Mutating a helical minibinder against an Oceanospirillales recombinase domain protein

The target is a recombinase domain-containing protein from Oceanospirillales, possibly just one domain of it. The site of interest is a mostly helical surface with both charged and uncharged side chains.

Target sequence: MKSGIKVSIRKKGESSSEISPEMKQRIDEAVHFVHGLRKKGDNVKQMMEKLNEHDHKHPDGNDWTYDSLHDFIAEHHL

The starting binder, 67 residues in two helices: SIRELINTLNNIIDTLYSIRYPIRKLREKLEEIDPEAAEKLEKIIRILSSIIRTLQNIVEILEEIAA

All structures and effects on binding described here are computed, not measured, and may be mistaken. Each mutant is built from and compared with the baseline, the best design so far. Residues belong to the binder unless identified as the target's.

The first mutant combines Glu31→Gly and Ile33→Glu in helix 1. The starting binder cannot be placed reliably on the target, so none of its residues has known partners. The prediction is essentially unchanged, and neither mutation is kept.

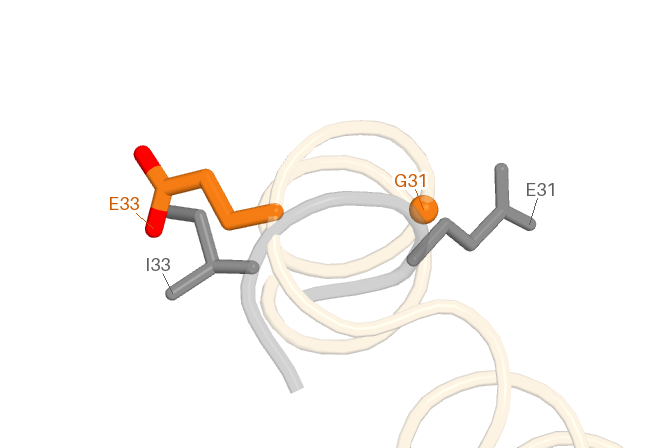
Glu31→Gly and Ile33→Glu, with old side chains gray and new ones orange; target residues, blue in close-ups, are too distant to appear here. Throughout, dashed lines are the polar contacts of just the one model drawn; a bond that most other predictions lack is treated as absent in the text.

Next come Ile13→Val and Tyr17→Arg in helix 1, with Gln56→Lys in helix 2. This mutant is disfavored by the calculation. It trims a hydrophobic side chain and adds two positive charges, but its placement is too uncertain to explain the loss.

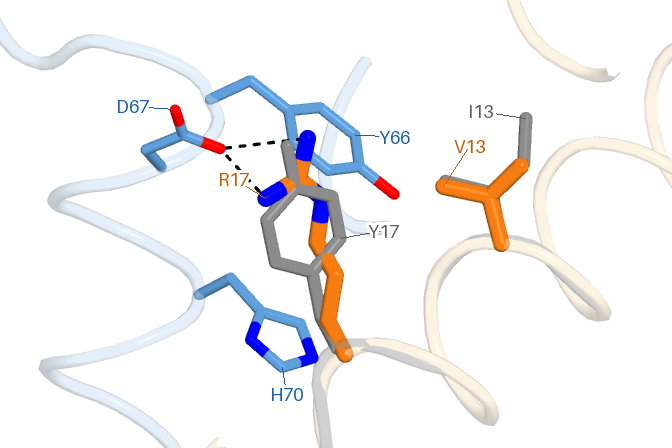
Tyr17→Arg and Ile13→Val near target Tyr66, Asp67 and His70, with the old binder overlaid on the new pose.

Asn10→His, alone, exchanges an amide for an imidazole ring in helix 1. It comes out level with the baseline, still without a settled position on the target, and is set aside.

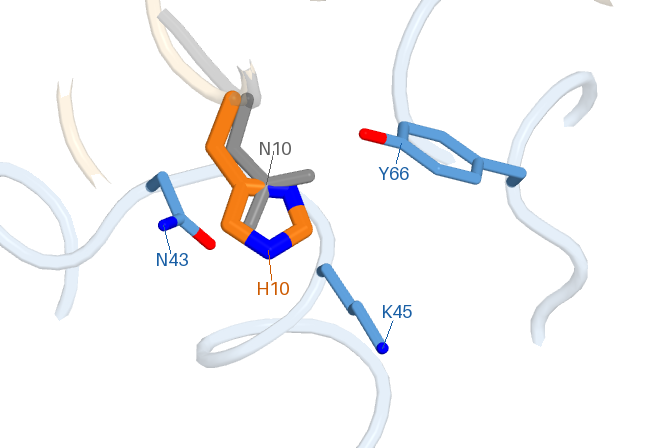
Asn10→His beside target Asn43, Lys45 and Tyr66.

Asp14→Glu, Arg20→His and Arg24→Lys alter three charged residues along helix 1. The result is a predicted loss. No dependable contacts show why, and the starting design remains the baseline.

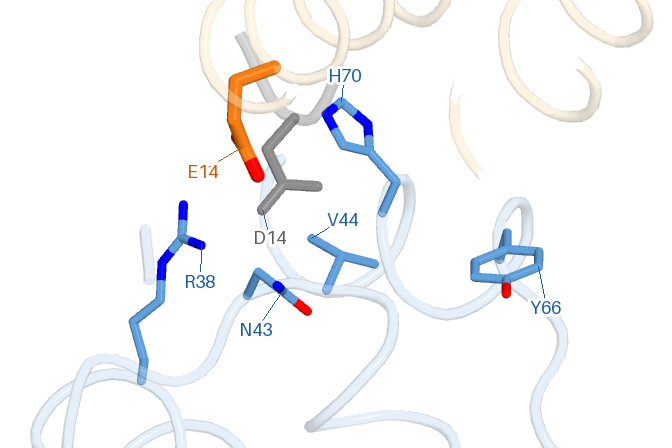
Asp14→Glu with target Arg38, Asn43, Val44, Tyr66 and His70.

Asn10→His and Asp14→Glu now appear together, joined by Gln56→Tyr in helix 2. The mutant comes out ahead in the prediction, and all three mutations enter the baseline. A defined interface emerges. His10 rests against target Asn43 and hydrogen-bonds to it, Glu14 forms a salt bridge with target Arg38, and Tyr56 lies against target Tyr66 while hydrogen-bonding to target His70. Anchoring both helices may be what settles the binder. His10 alone made no clear difference, and no single mutation can take the credit.

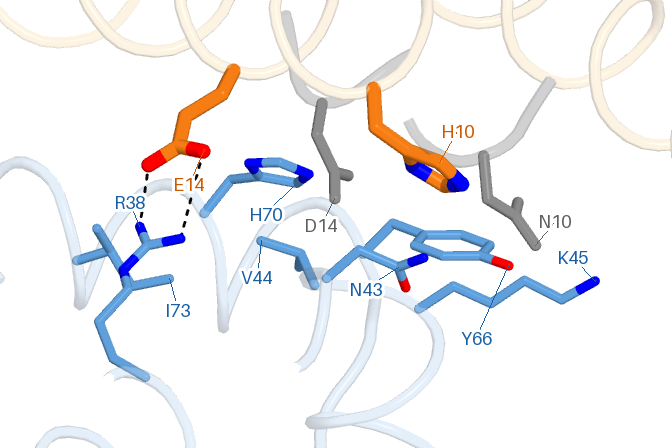
Asp14→Glu and Asn10→His, with target residues including Arg38, Asn43, Val44 and Lys45.

Glu60→Asp shortens a helix 2 acid that has no lasting contact with the target. The calculation favors it, and it is carried forward. Asp60 forms a salt bridge with target Lys45, and Glu14 now also touches target Val44. Since the charge is unchanged, the benefit is probably geometric: the shorter side chain may hold its carboxylate where the lysine can meet it.

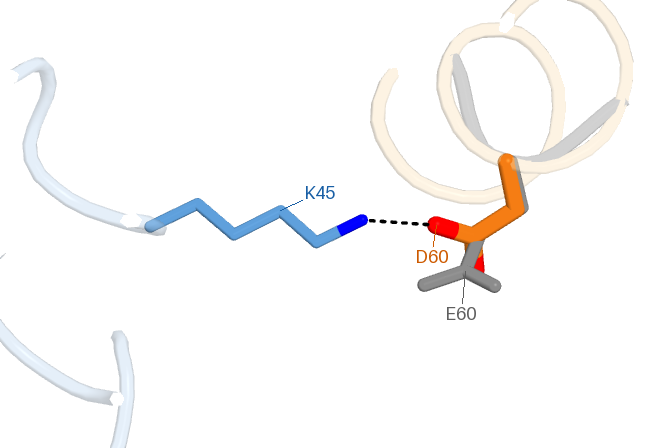
Glu60→Asp and target Lys45, with the old binder overlaid on the new pose.

The next mutant carries Ile13→Met, Tyr17→Arg and Tyr56→Phe. Ile13 only grazes target His70, Tyr17 lies against target Asp67 and His70 and hydrogen-bonds to the aspartate, and Tyr56 engages target Tyr66 and His70. The predicted loss is large, and the binder no longer has a reliable placement. Removing both hydrogen-bonding tyrosine hydroxyls is a plausible cause, though the methionine may contribute.

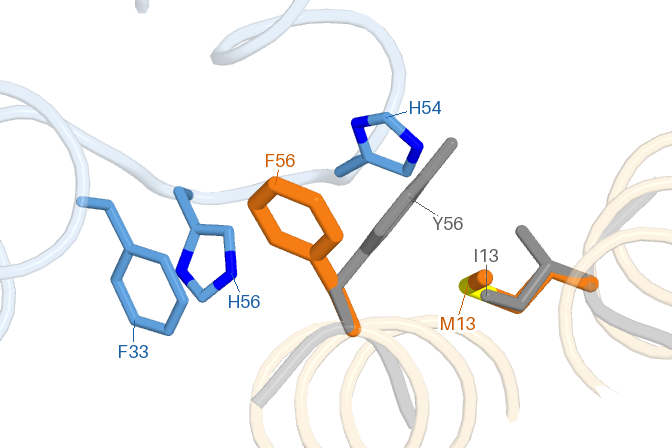
Tyr56→Phe and Ile13→Met with target Phe33, His54 and His56, the old binder overlaid on the new pose.

Glu14→Asp shortens the partner of target Arg38 and Val44, Ile33→Glu changes a residue outside the interface, and Tyr56→Gln replaces the ring beside target Tyr66 and His70. This combination is strongly disfavored, leaving no trustworthy model of the complex. Aspartate may fall short of the arginine, and glutamine offers less packing surface than tyrosine, but the effects cannot be separated.

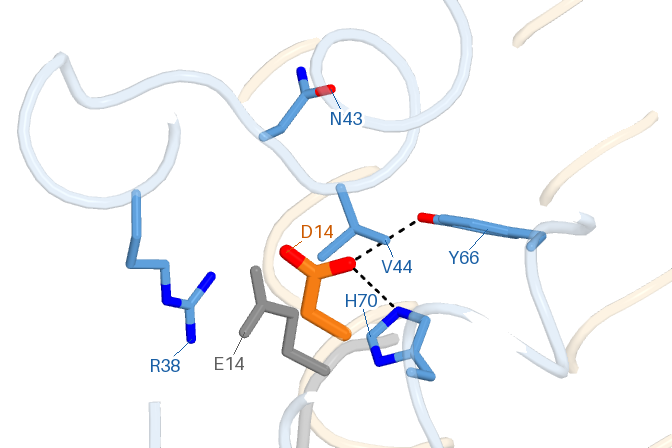
Glu14→Asp among target Arg38, Asn43, Val44, Tyr66 and His70.

Tyr17→Ile, Glu32→Asp and Tyr56→Arg follow. Between them the tyrosines cover target Tyr66, Asp67 and His70, while Glu32 has no regular partner. The mutant comes out far behind in the prediction, with its position on the target unresolved. Neither isoleucine nor arginine pairs an aromatic ring with a hydroxyl, which may be what suits this patch.

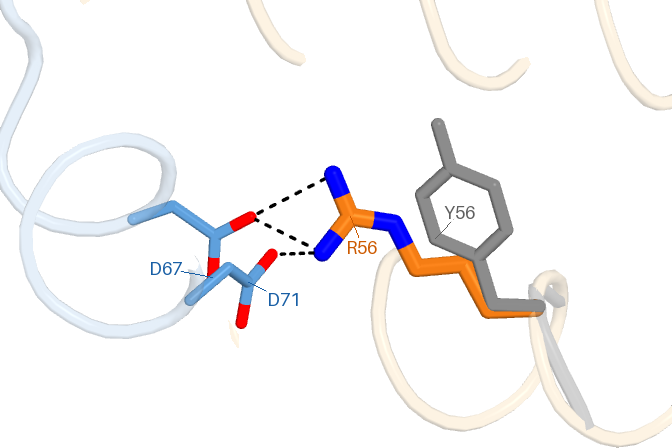
Tyr56→Arg with target Asp67 and Asp71, the old binder overlaid on the new pose.

Another mutant joins His10→Asn, Arg24→Lys and Glu32→Gly. In the baseline, His10 hydrogen-bonds to target Asn43 and touches target Lys45, Arg24 pairs with target Asp71, and Glu32 is off the interface. The calculation strongly disfavors the set, and the defined interface disappears. Asparagine may fill the histidine's space poorly, or glycine may loosen the helix; the lysine's part is unclear.

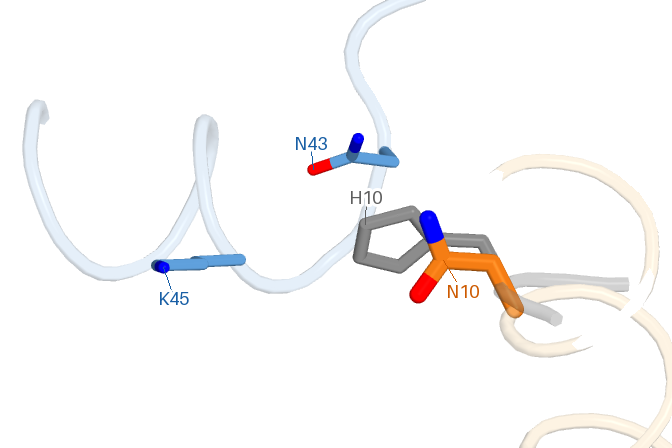
His10→Asn beside target Asn43 and Lys45.

Glu14→Arg, by itself, reverses the charge of the residue that pairs with target Arg38 and leans on target Val44. A large predicted loss follows, with no dependable placement. Here one mutation is responsible, most likely because it trades a salt bridge for repulsion between two arginines.

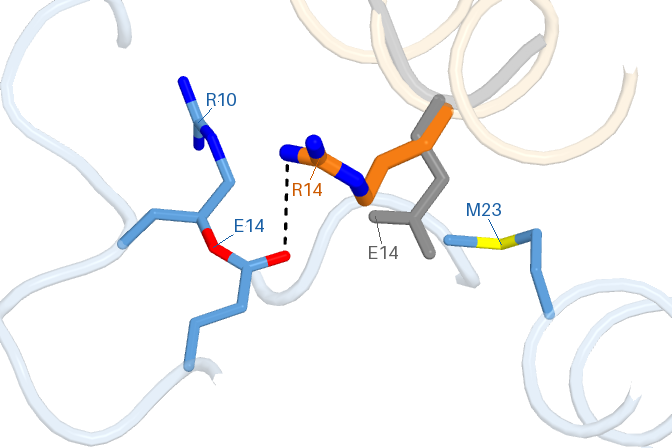
Binder Glu14→Arg with the target's Arg10, Glu14 and Met23, the old binder overlaid on the new pose.

Tyr56→Ile and Glu63→Leu put aliphatic side chains on helix 2, where Tyr56 meets target Tyr66 and His70 and Glu63 forms a salt bridge with target Lys45. The pair falls far behind in the prediction, and no new contacts can be assigned. Neither replacement can make its predecessor's polar interaction, so either could account for the loss.

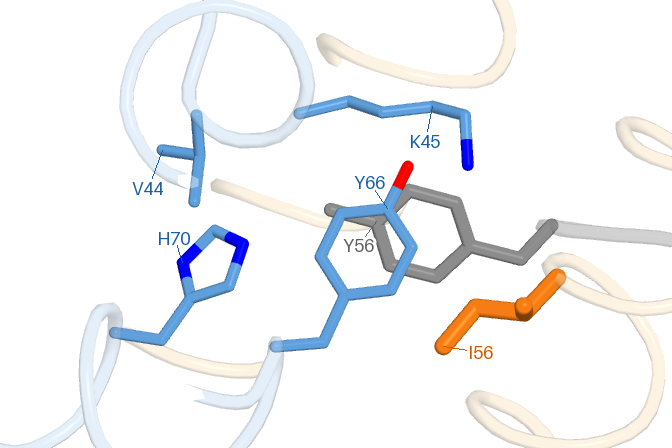
Tyr56→Ile with target Val44, Lys45, Tyr66 and His70.

Tyr21→Phe and Arg24→Lys are neighbors on helix 1. Tyr21 sits against target Asp71, Ala74 and Glu75, and Arg24 forms a salt bridge with that same aspartate. The outcome is a predicted gain, and both join the baseline. Phe21 and Lys24 keep the same partners, so the contacts do not explain the gain. They do suggest that a ring without a hydroxyl suffices at 21, and that either positive side chain can reach from 24.

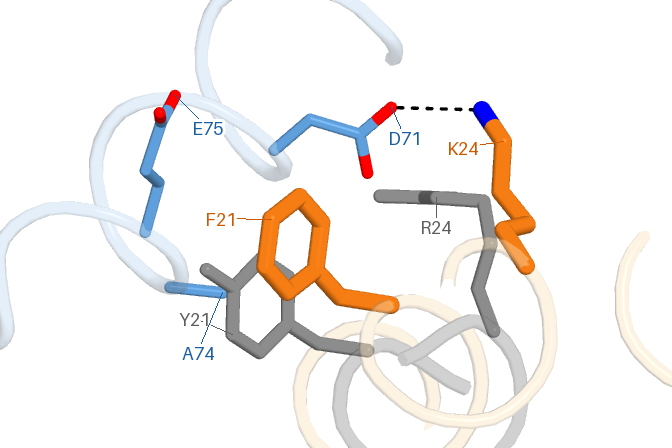
Tyr21→Phe and Arg24→Lys facing target Asp71, Ala74 and Glu75.

Glu4→Arg and Lys43→Arg, at positions that do not engage the target, are combined with Tyr56→Gln, at the contact with target Tyr66 and His70. The mutant is heavily disfavored by the calculation. Gln56 still touches target Tyr66 but lacks the hydrogen bond to target His70. The binder also shifts, parting His10 from target Asn43 and Asp60 from target Lys45. The tyrosine may therefore help hold other contacts in register.

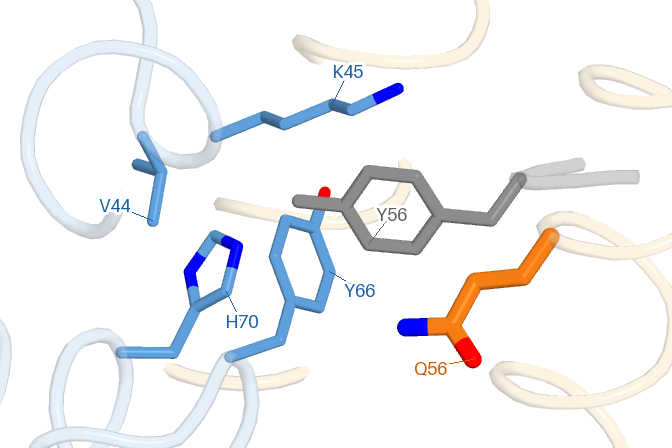
Tyr56→Gln with target Val44, Lys45, Tyr66 and His70.

Ile13→Met, Glu31→Leu and Glu63→Arg come next. Ile13 brushes target His70, Glu31 has no consistent partner, and Glu63 pairs with target Lys45. The prediction shows a large loss and cannot place the binder reliably. Arg63 may repel the lysine, although Met13, also present in an earlier large loss, remains a suspect.

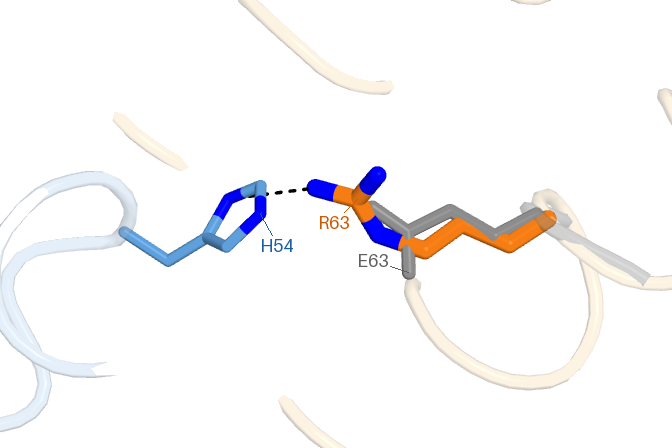
Glu63→Arg and target His54, with the old binder overlaid on the new pose.

Lys43→Arg is now tested alone, at a helix 2 position outside the interface. The calculation finds little difference, and the baseline keeps its lysine. Arg43 gains no stable contact, so it probably did not drive the loss seen when it accompanied Glu4→Arg and Tyr56→Gln.

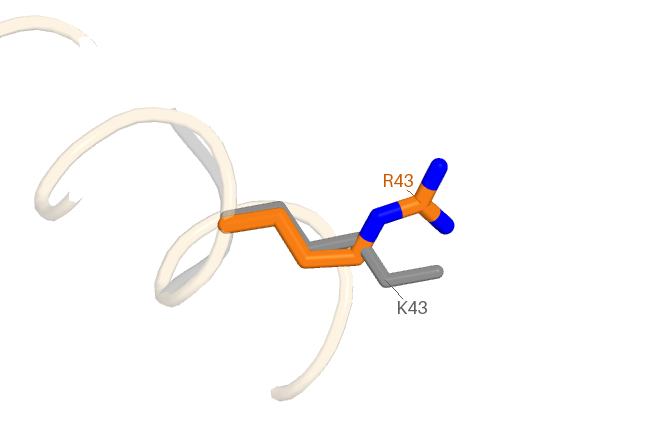
Lys43→Arg, with no target residue near enough to draw.

Leu26→Arg in helix 1 accompanies Glu42→Gln and Ile58→Leu in helix 2. None of the old residues is in sustained contact with the target. The mutant is favored by the calculation and becomes the baseline. The new residues also stay off the interface, so contacts offer no explanation; an effect on the binder's own fold is possible.

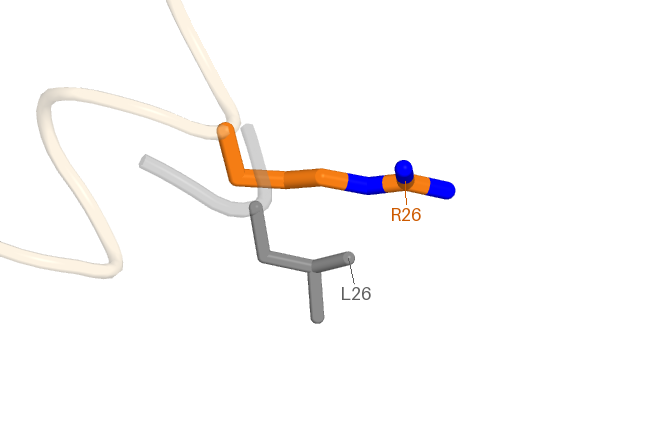
Leu26→Arg, with no target residue within drawing range.

That mutant is the best design overall, far ahead of the start in the prediction and with a confidently modelled interface. It carries Asn10→His, Asp14→Glu, Tyr21→Phe, Arg24→Lys, Leu26→Arg, Glu42→Gln, Gln56→Tyr, Ile58→Leu and Glu60→Asp.

Final sequence: SIRELINTLHNIIETLYSIRFPIKKRREKLEEIDPEAAEKLQKIIRILSSIIRTLYNLVDILEEIAA

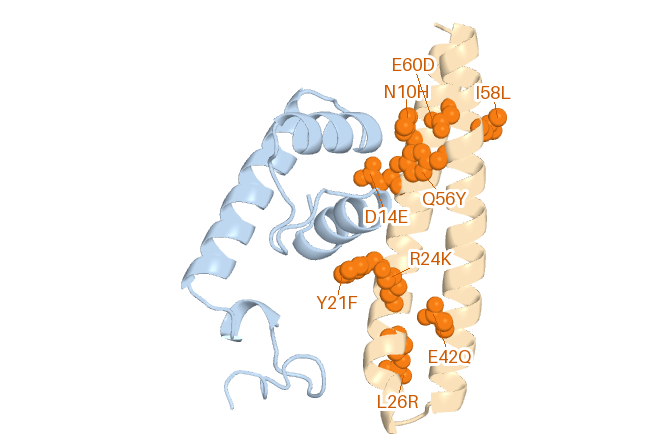
The final complex, with the target pale blue, the binder pale orange and side chains that differ from the start as orange spheres.

The predictions favor a binder that complements both charged regions of this site. Acids meet the basic region: Glu14 pairs with target Arg38, and Asp60 and Glu63 with target Lys45. Bases meet the acidic region: Arg20 pairs with target Asp67 and Asp71, and Lys24 with target Asp71.

Rings supply much of the packing. Tyr56 lies on target Tyr66 and hydrogen-bonds to target His70, while Tyr17 lies on that histidine and hydrogen-bonds to target Asp67. His10 offers a polar ring to target Asn43, and Phe21 covers target Asp71, Ala74 and Glu75 without needing a hydroxyl.

The clearest thing to avoid is arginine at 14, which causes a large predicted loss by itself. The calculation also disfavors every mutant that replaces Tyr17, Tyr56 or Glu63, though each of those carries other mutations too. Changes that preserve an interface residue's charge or ring appear in both gains and losses, so even conservative substitutions need checking position by position.